Target, a glycosyltransferase 2-like domain-containing protein from Mycobacterium avium complex: MTAPAPRLPDGFAVQVDRRVRVLGDGSALLGGSPTRLLKLAPAAQDLLCDGRLKVRDDVSAQLARTLLDATVAHPRPAGGPSHHDVTVVIPVRDNLSGVRRLVSSLRGLRVVVVDDGSFPPIEPEDFVGAHCDIEVLRHHRSKGPAAARNTGLAACRTDFVAFLDSDVAPRRGWLEALLGHFCDPTVGAGRAAHRRPVAQRERGGPLRGGALLARPR

Starting design, a 92-residue minibinder: DDFDYPGLVITFDLPLRIERRPGEPPARVNVVLRPPPALYDGPELVFDDRGPSRDVPPRLRRIAAESVRLLREALGLPPDARVTVRLVPAPR

The site centres on the target's Arg36–Leu40 strand, which pairs with the binder's first strand. Target Ala44 and Val59 form a hydrophobic patch at one end, while target Leu23 meets the binder's helix. All structures and binding effects here are inferred by computation, not observed. Each round makes substitutions in the reference, the best binder so far.

## Round 1

Binder Leu8 touches target Ala44 and Val59; Val9, target Leu38, Leu40 and Thr66; Thr11, target Arg36; and Ser67 grazes target Leu37 and Lys39. What do L8F, V9L, T11V and S67A do?

Prediction: Binding is weaker. Positions 8 and 9 lose their packing, and the backbone hydrogen bond to target Ala41 disappears, suggesting a poorly seated strand.

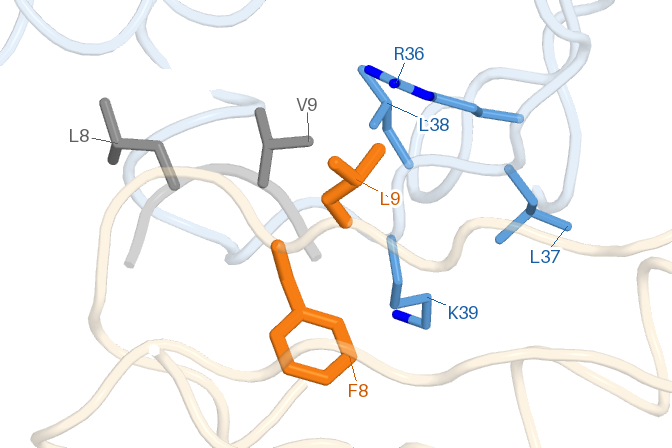
L8F and V9L near target Arg36–Lys39, with the old binder overlaid on the new pose (old side chains gray, new orange, target blue). Throughout, dashed lines are the polar contacts of just the one model drawn; the description keeps to bonds found in a majority of the models.

## Round 2

Binder Leu8 meets the hydrophobic patch, Ile10 pairs with target Lys39's backbone, and Pro15 and Leu16 lack steady contacts. How do L8F, I10V, P15T and L16M fare?

Prediction: They come out ahead and become the reference. Val10 keeps the pairing, and Phe8 additionally reaches target Ala43, Leu47 and Leu63. Broader hydrophobic burial may help, but no substitution is isolated.

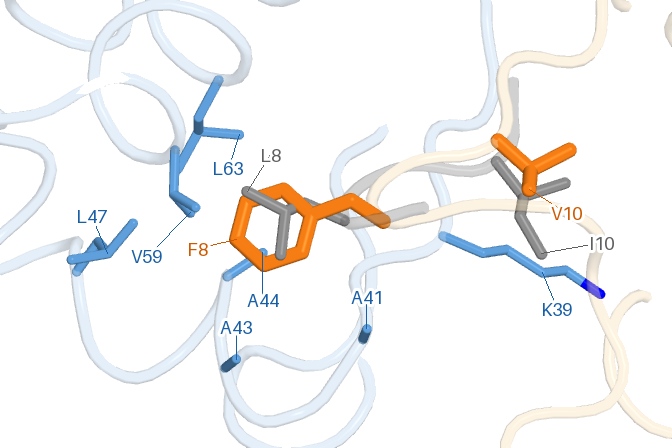
L8F and I10V with target Lys39, Ala44, Leu47 and Val59.

## Round 3

Binder Pro35 has no steady target contact, while Ser67 now hydrogen-bonds to target Lys39. What follows from P35V and S67V?

Prediction: The pair is beneficial and is carried forward. Val67 trades the hydrogen bond for packing against target Leu37, plausibly a good nonpolar match. Val35 makes no steady contact but could act through the fold.

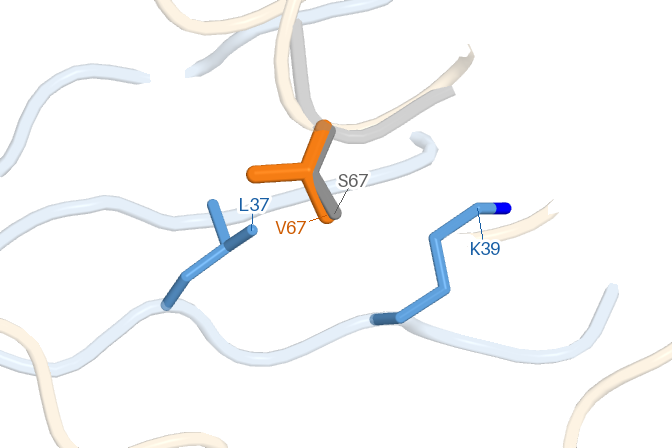
S67V beside target Leu37 and Lys39.

## Round 4

Binder Phe8 covers the patch, while Leu14, Val67 and Glu73 touch target Thr35, Leu37 and Leu23, respectively. What about F8Y, L14N, V67M and E73W?

Prediction: The variant falls far behind, with no reliable placement on the target. Added polarity at 8 and 14 or bulk on the helix could be responsible.

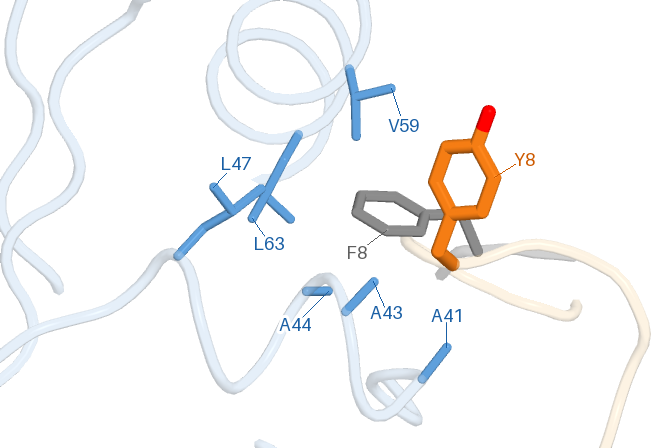
F8Y with target Ala44, Leu47, Val59 and Leu63.

## Round 5

Binder Phe8 and Val10 hydrogen-bond to the backbone of target Ala41 and Lys39, respectively. Does restoring the starting residues, with F8L and V10I, matter?

Prediction: The effect is neutral, and the reference stays. Both bonds survive, and Leu8 packs against target Val59, Gln62 and Leu63. The aromatic ring appears dispensable, which cautions against crediting it for round 2.

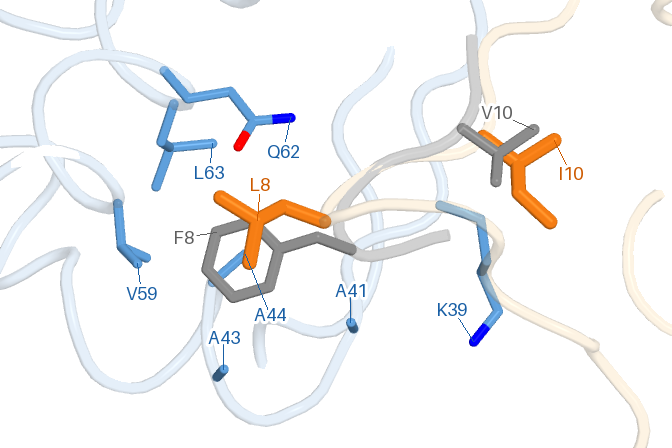
F8L and V10I near target Lys39, Val59 and Leu63.

## Round 6

Binder Phe3 touches target Lys39 and Ala41; Phe8, the patch; Val67, target Leu37; and Leu70, target Leu23 and Ala28. What do F3W, F8I, V67I and L70A bring?

Prediction: Binding is weaker. The binder shifts, and although Trp3 gains contacts, Ile8 leaves the patch and Ala70 falls short of target Ala28. Lost packing at both ends probably outweighs the gain.

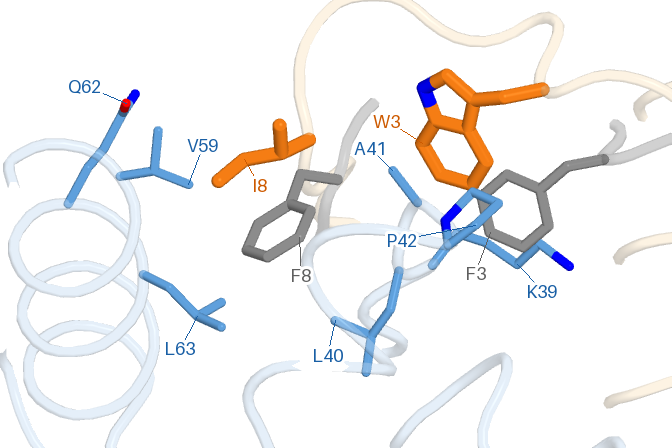
F8I and F3W near target Lys39–Pro42 and Val59, with the old binder overlaid on the new pose.

## Round 7

Binder Phe12 and Leu14 pair with the backbone of target Leu37 and Thr35, respectively. How do F12R and L14V fare?

Prediction: They are strongly deleterious, leaving no dependable pose. Backbone pairing may rely on the side chains supporting it, and arginine puts charge in place of a hydrophobic ring.

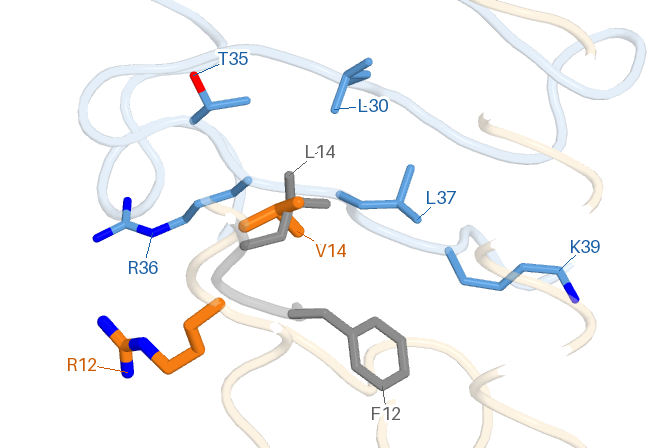
F12R and L14V near target Leu30, Thr35 and Leu37.

## Round 8

Binder Val9 nestles against target Leu38, Leu40, Leu63 and Thr66, and Phe12 pairs with target Leu37. What happens with V9F and F12W?

Prediction: Binding is much weaker. The strand slips: Phe9 takes over Phe8's bond to target Ala41, and Trp12 pairs with target Lys39. The larger rings probably fit the original alignment poorly.

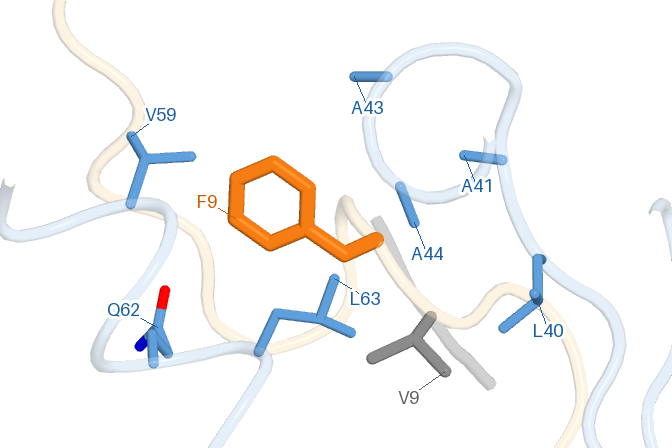
V9F with target Ala41, Ala43, Ala44 and Val59.

## Round 9

Binder Asp13 and Glu66 form salt bridges with target Arg36 and Lys39, respectively, while Phe8 meets the patch and Val67 meets target Leu37. What of F8Y, D13H, E66M and V67R?

Prediction: This set comes out far behind, and its position is uncertain. Removing two acids and adding arginine likely suits this basic strand badly. Tyrosine's hydroxyl is also suspect, as in round 4.

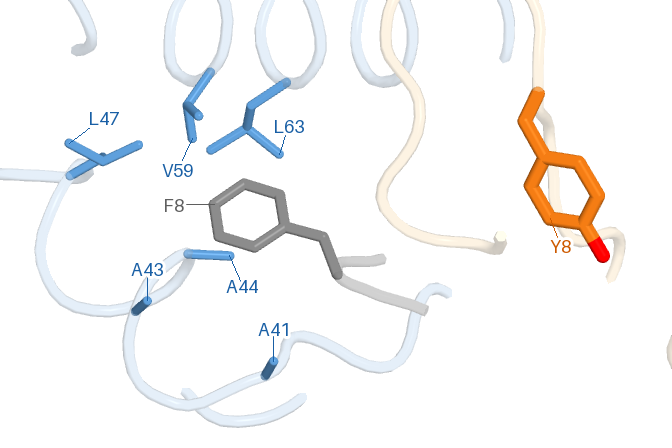
F8Y near target Ala44, Leu47 and Val59, with the variant overlaid on the earlier pose.

## Round 10

Binder Thr11 touches target Arg36 and Leu38; Glu73 rests on target Leu23 and hydrogen-bonds to target Gly24's backbone. What do T11P and E73R do?

Prediction: Binding weakens sharply. Pro11 only grazes the target, Arg73 loses steady contact, and the helix sheds packing. Proline, lacking an amide hydrogen, may also distort the strand.

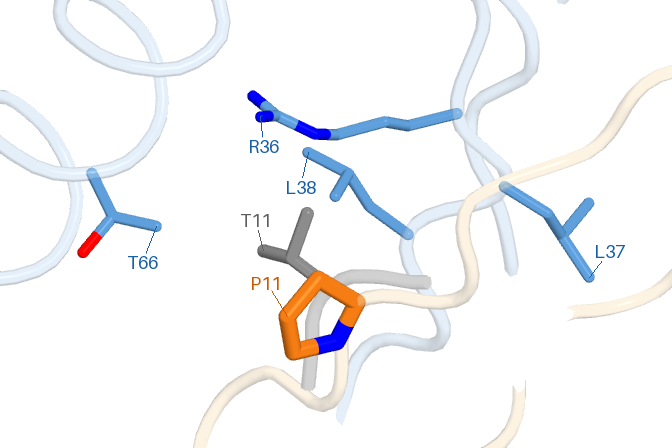
T11P beside target Arg36, Leu37 and Leu38.

## Round 11

Binder Gly7 brushes target Ala41, and Glu73 contacts target Leu23 and Gly24. How does G7H fare with E73R?

Prediction: The combination is strongly deleterious. His7 still only brushes the target, while Arg73 disengages and binder Leu70 and Ala74 lose packing, as in round 10. That repetition implicates the charge reversal, though it is never tested alone.

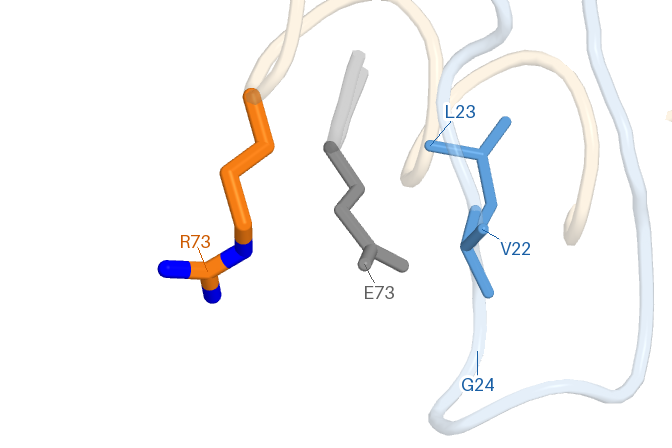
E73R near target Val22, Leu23 and Gly24.

## Round 12

Binder Asp13 bridges to target Arg36, and Glu66 to target Lys39. What results from D13E and E66D, which change length but keep charge?

Prediction: The pair comes out ahead and becomes the reference. Asp66 keeps its salt bridge, but Glu13 loses its own, and binder Arg69 approaches the like-charged target Lys39. These contacts do not explain the gain.

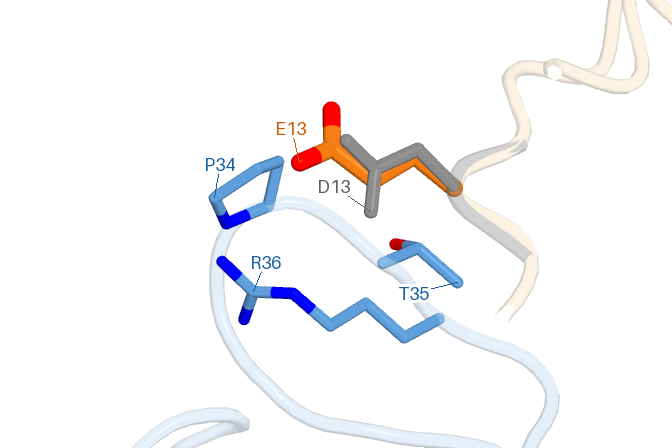
D13E beside target Pro34, Thr35 and Arg36.

## Round 13

Binder Val9 packs against target Leu38, Leu40 and Thr66, and Glu73 against target Leu23. How do V9M and E73Q compare?

Prediction: They come out behind. Met9 adds target Leu63 and Gln73 keeps the old contacts, but binder Phe8 loses target Leu47. Methionine may crowd the site, or the missing charge may matter.

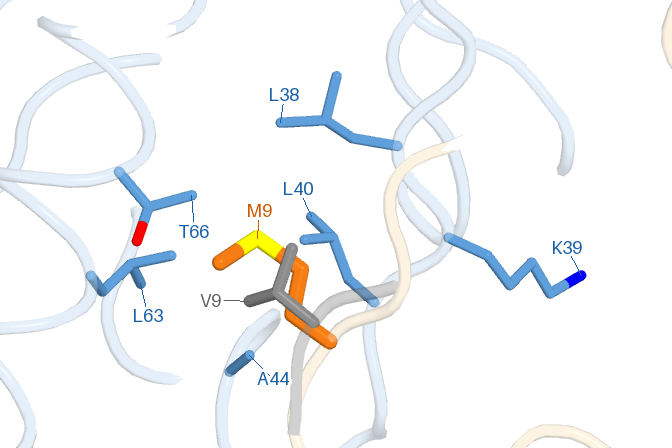
V9M among target Leu38, Leu40, Leu63 and Thr66.

## Round 14

Binder Phe8 covers target Ala43, Ala44, Leu47 and Val59, while Glu13 skims target Pro34–Arg36. What follows from F8K and E13D?

Prediction: Binding is weaker. Asp13 regains the salt bridge to target Arg36, but Lys8 packs only against target Ala43. A charged side chain probably suits this nonpolar patch poorly.

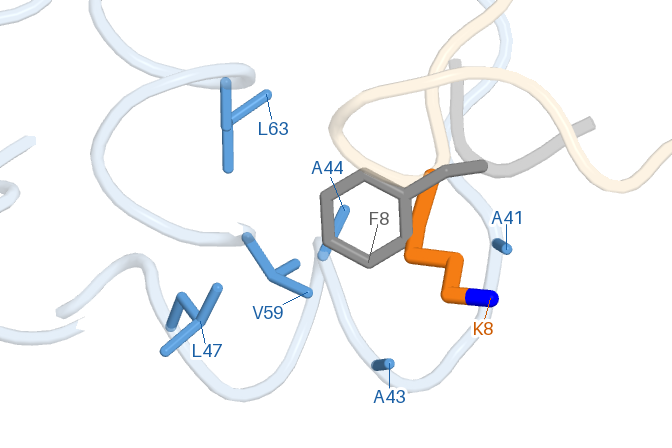
F8K with target Ala43, Ala44, Leu47 and Val59.

## Round 15

Binder Tyr5 leans on target Lys39, and Leu71 lightly touches target Leu30. What do Y5E and L71R do?

Prediction: The variant lands far behind. Glu5 makes no steady contact, Arg71 merely grazes target Thr35, and binder Asp66 loses its salt bridge. Charge at 71 may unsettle the helix's hydrophobic face.

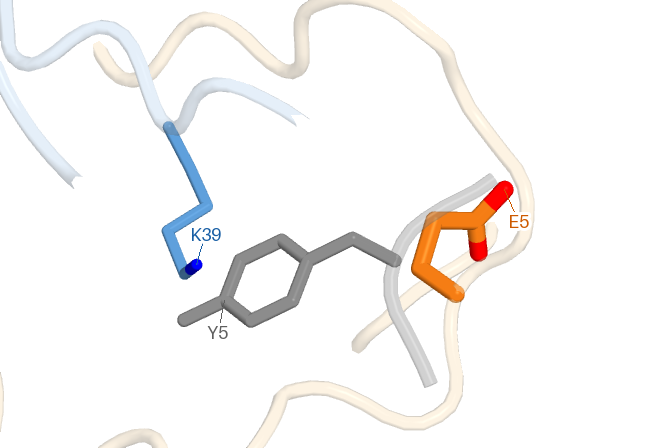
Y5E near target Lys39.

## Round 16

Binder Phe3 just reaches target Lys39 and Pro42, while Phe8 sits on the patch. How do F3N and F8V fare?

Prediction: Binding is about the same, so the reference stands. Asn3 has no steady contact, but Val8 retains target Ala44, Val59 and the Ala41 hydrogen bond. A small hydrophobic residue apparently suffices here.

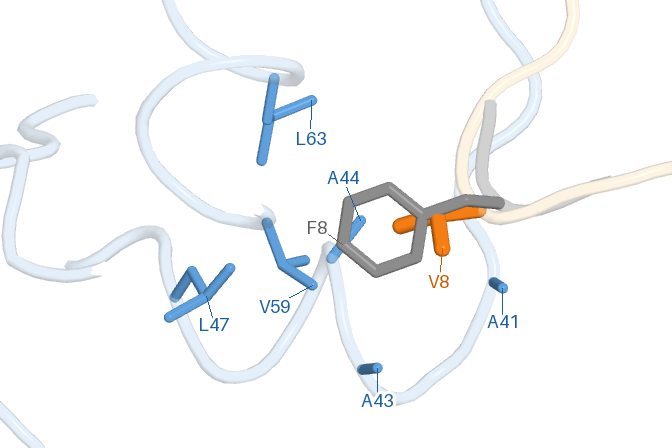
F8V with target Ala41, Ala44 and Val59.

## Round 17

Binder Phe12 pairs with target Leu37, and Leu14 both pairs with and packs against target Thr35. What about F12D and L14G?

Prediction: They are strongly deleterious, and no trustworthy complex emerges. As in round 7, reduced hydrophobic bulk likely undermines the strand, with glycine adding flexibility.

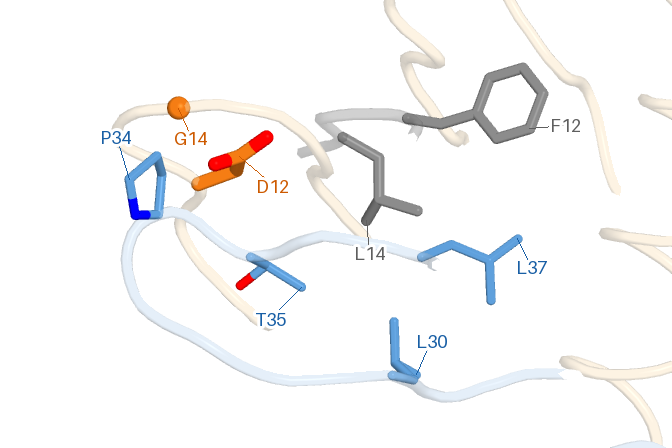
F12D and L14G near target Leu30, Thr35 and Leu37, with the variant overlaid on the earlier pose.

## The best design

The round 12 design is best overall, carrying L8F, I10V, D13E, P15T, L16M, P35V, E66D and S67V. Its interface is confidently modelled, and its predicted binding is far stronger than the starting design's.

Final sequence: DDFDYPGFVVTFELTMRIERRPGEPPARVNVVLRVPPALYDGPELVFDDRGPSRDVPPRLRRIAADVVRLLREALGLPPDARVTVRLVPAPR

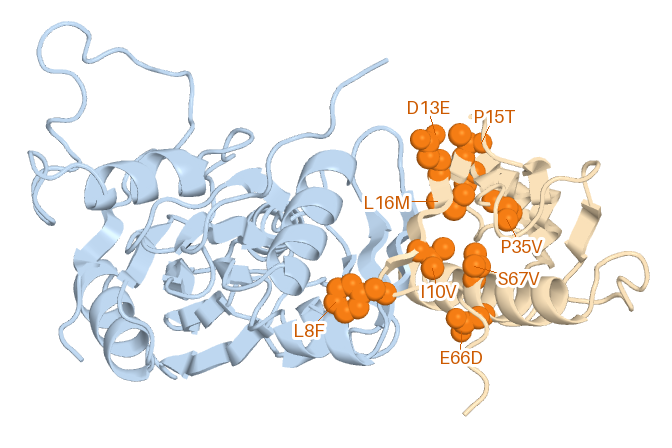
The final complex, target pale blue and binder pale orange, with side chains that differ from the start as orange spheres.

## What this target wants

The predictions favor a strand whose positions 8, 10, 12 and 14 pair with the backbone of target Ala41, Lys39, Leu37 and Thr35. Binder position 8 suits a hydrophobic side chain that reaches the patch, with phenylalanine, leucine or valine all serving. Compact Val9 and Thr11 and hydrophobic Phe12 and Leu14 appear worth keeping.

On the binder's helix, the favored arrangement is an acid at 66 facing target Lys39, valine at 67 against target Leu37, and Leu70 and Glu73 beside target Leu23.

The predictions discourage lysine or tyrosine at 8, larger residues at 9, proline at 11, charge at 12, and arginine at 67, 71 or 73. Because every round combines substitutions, these individual preferences remain inferences.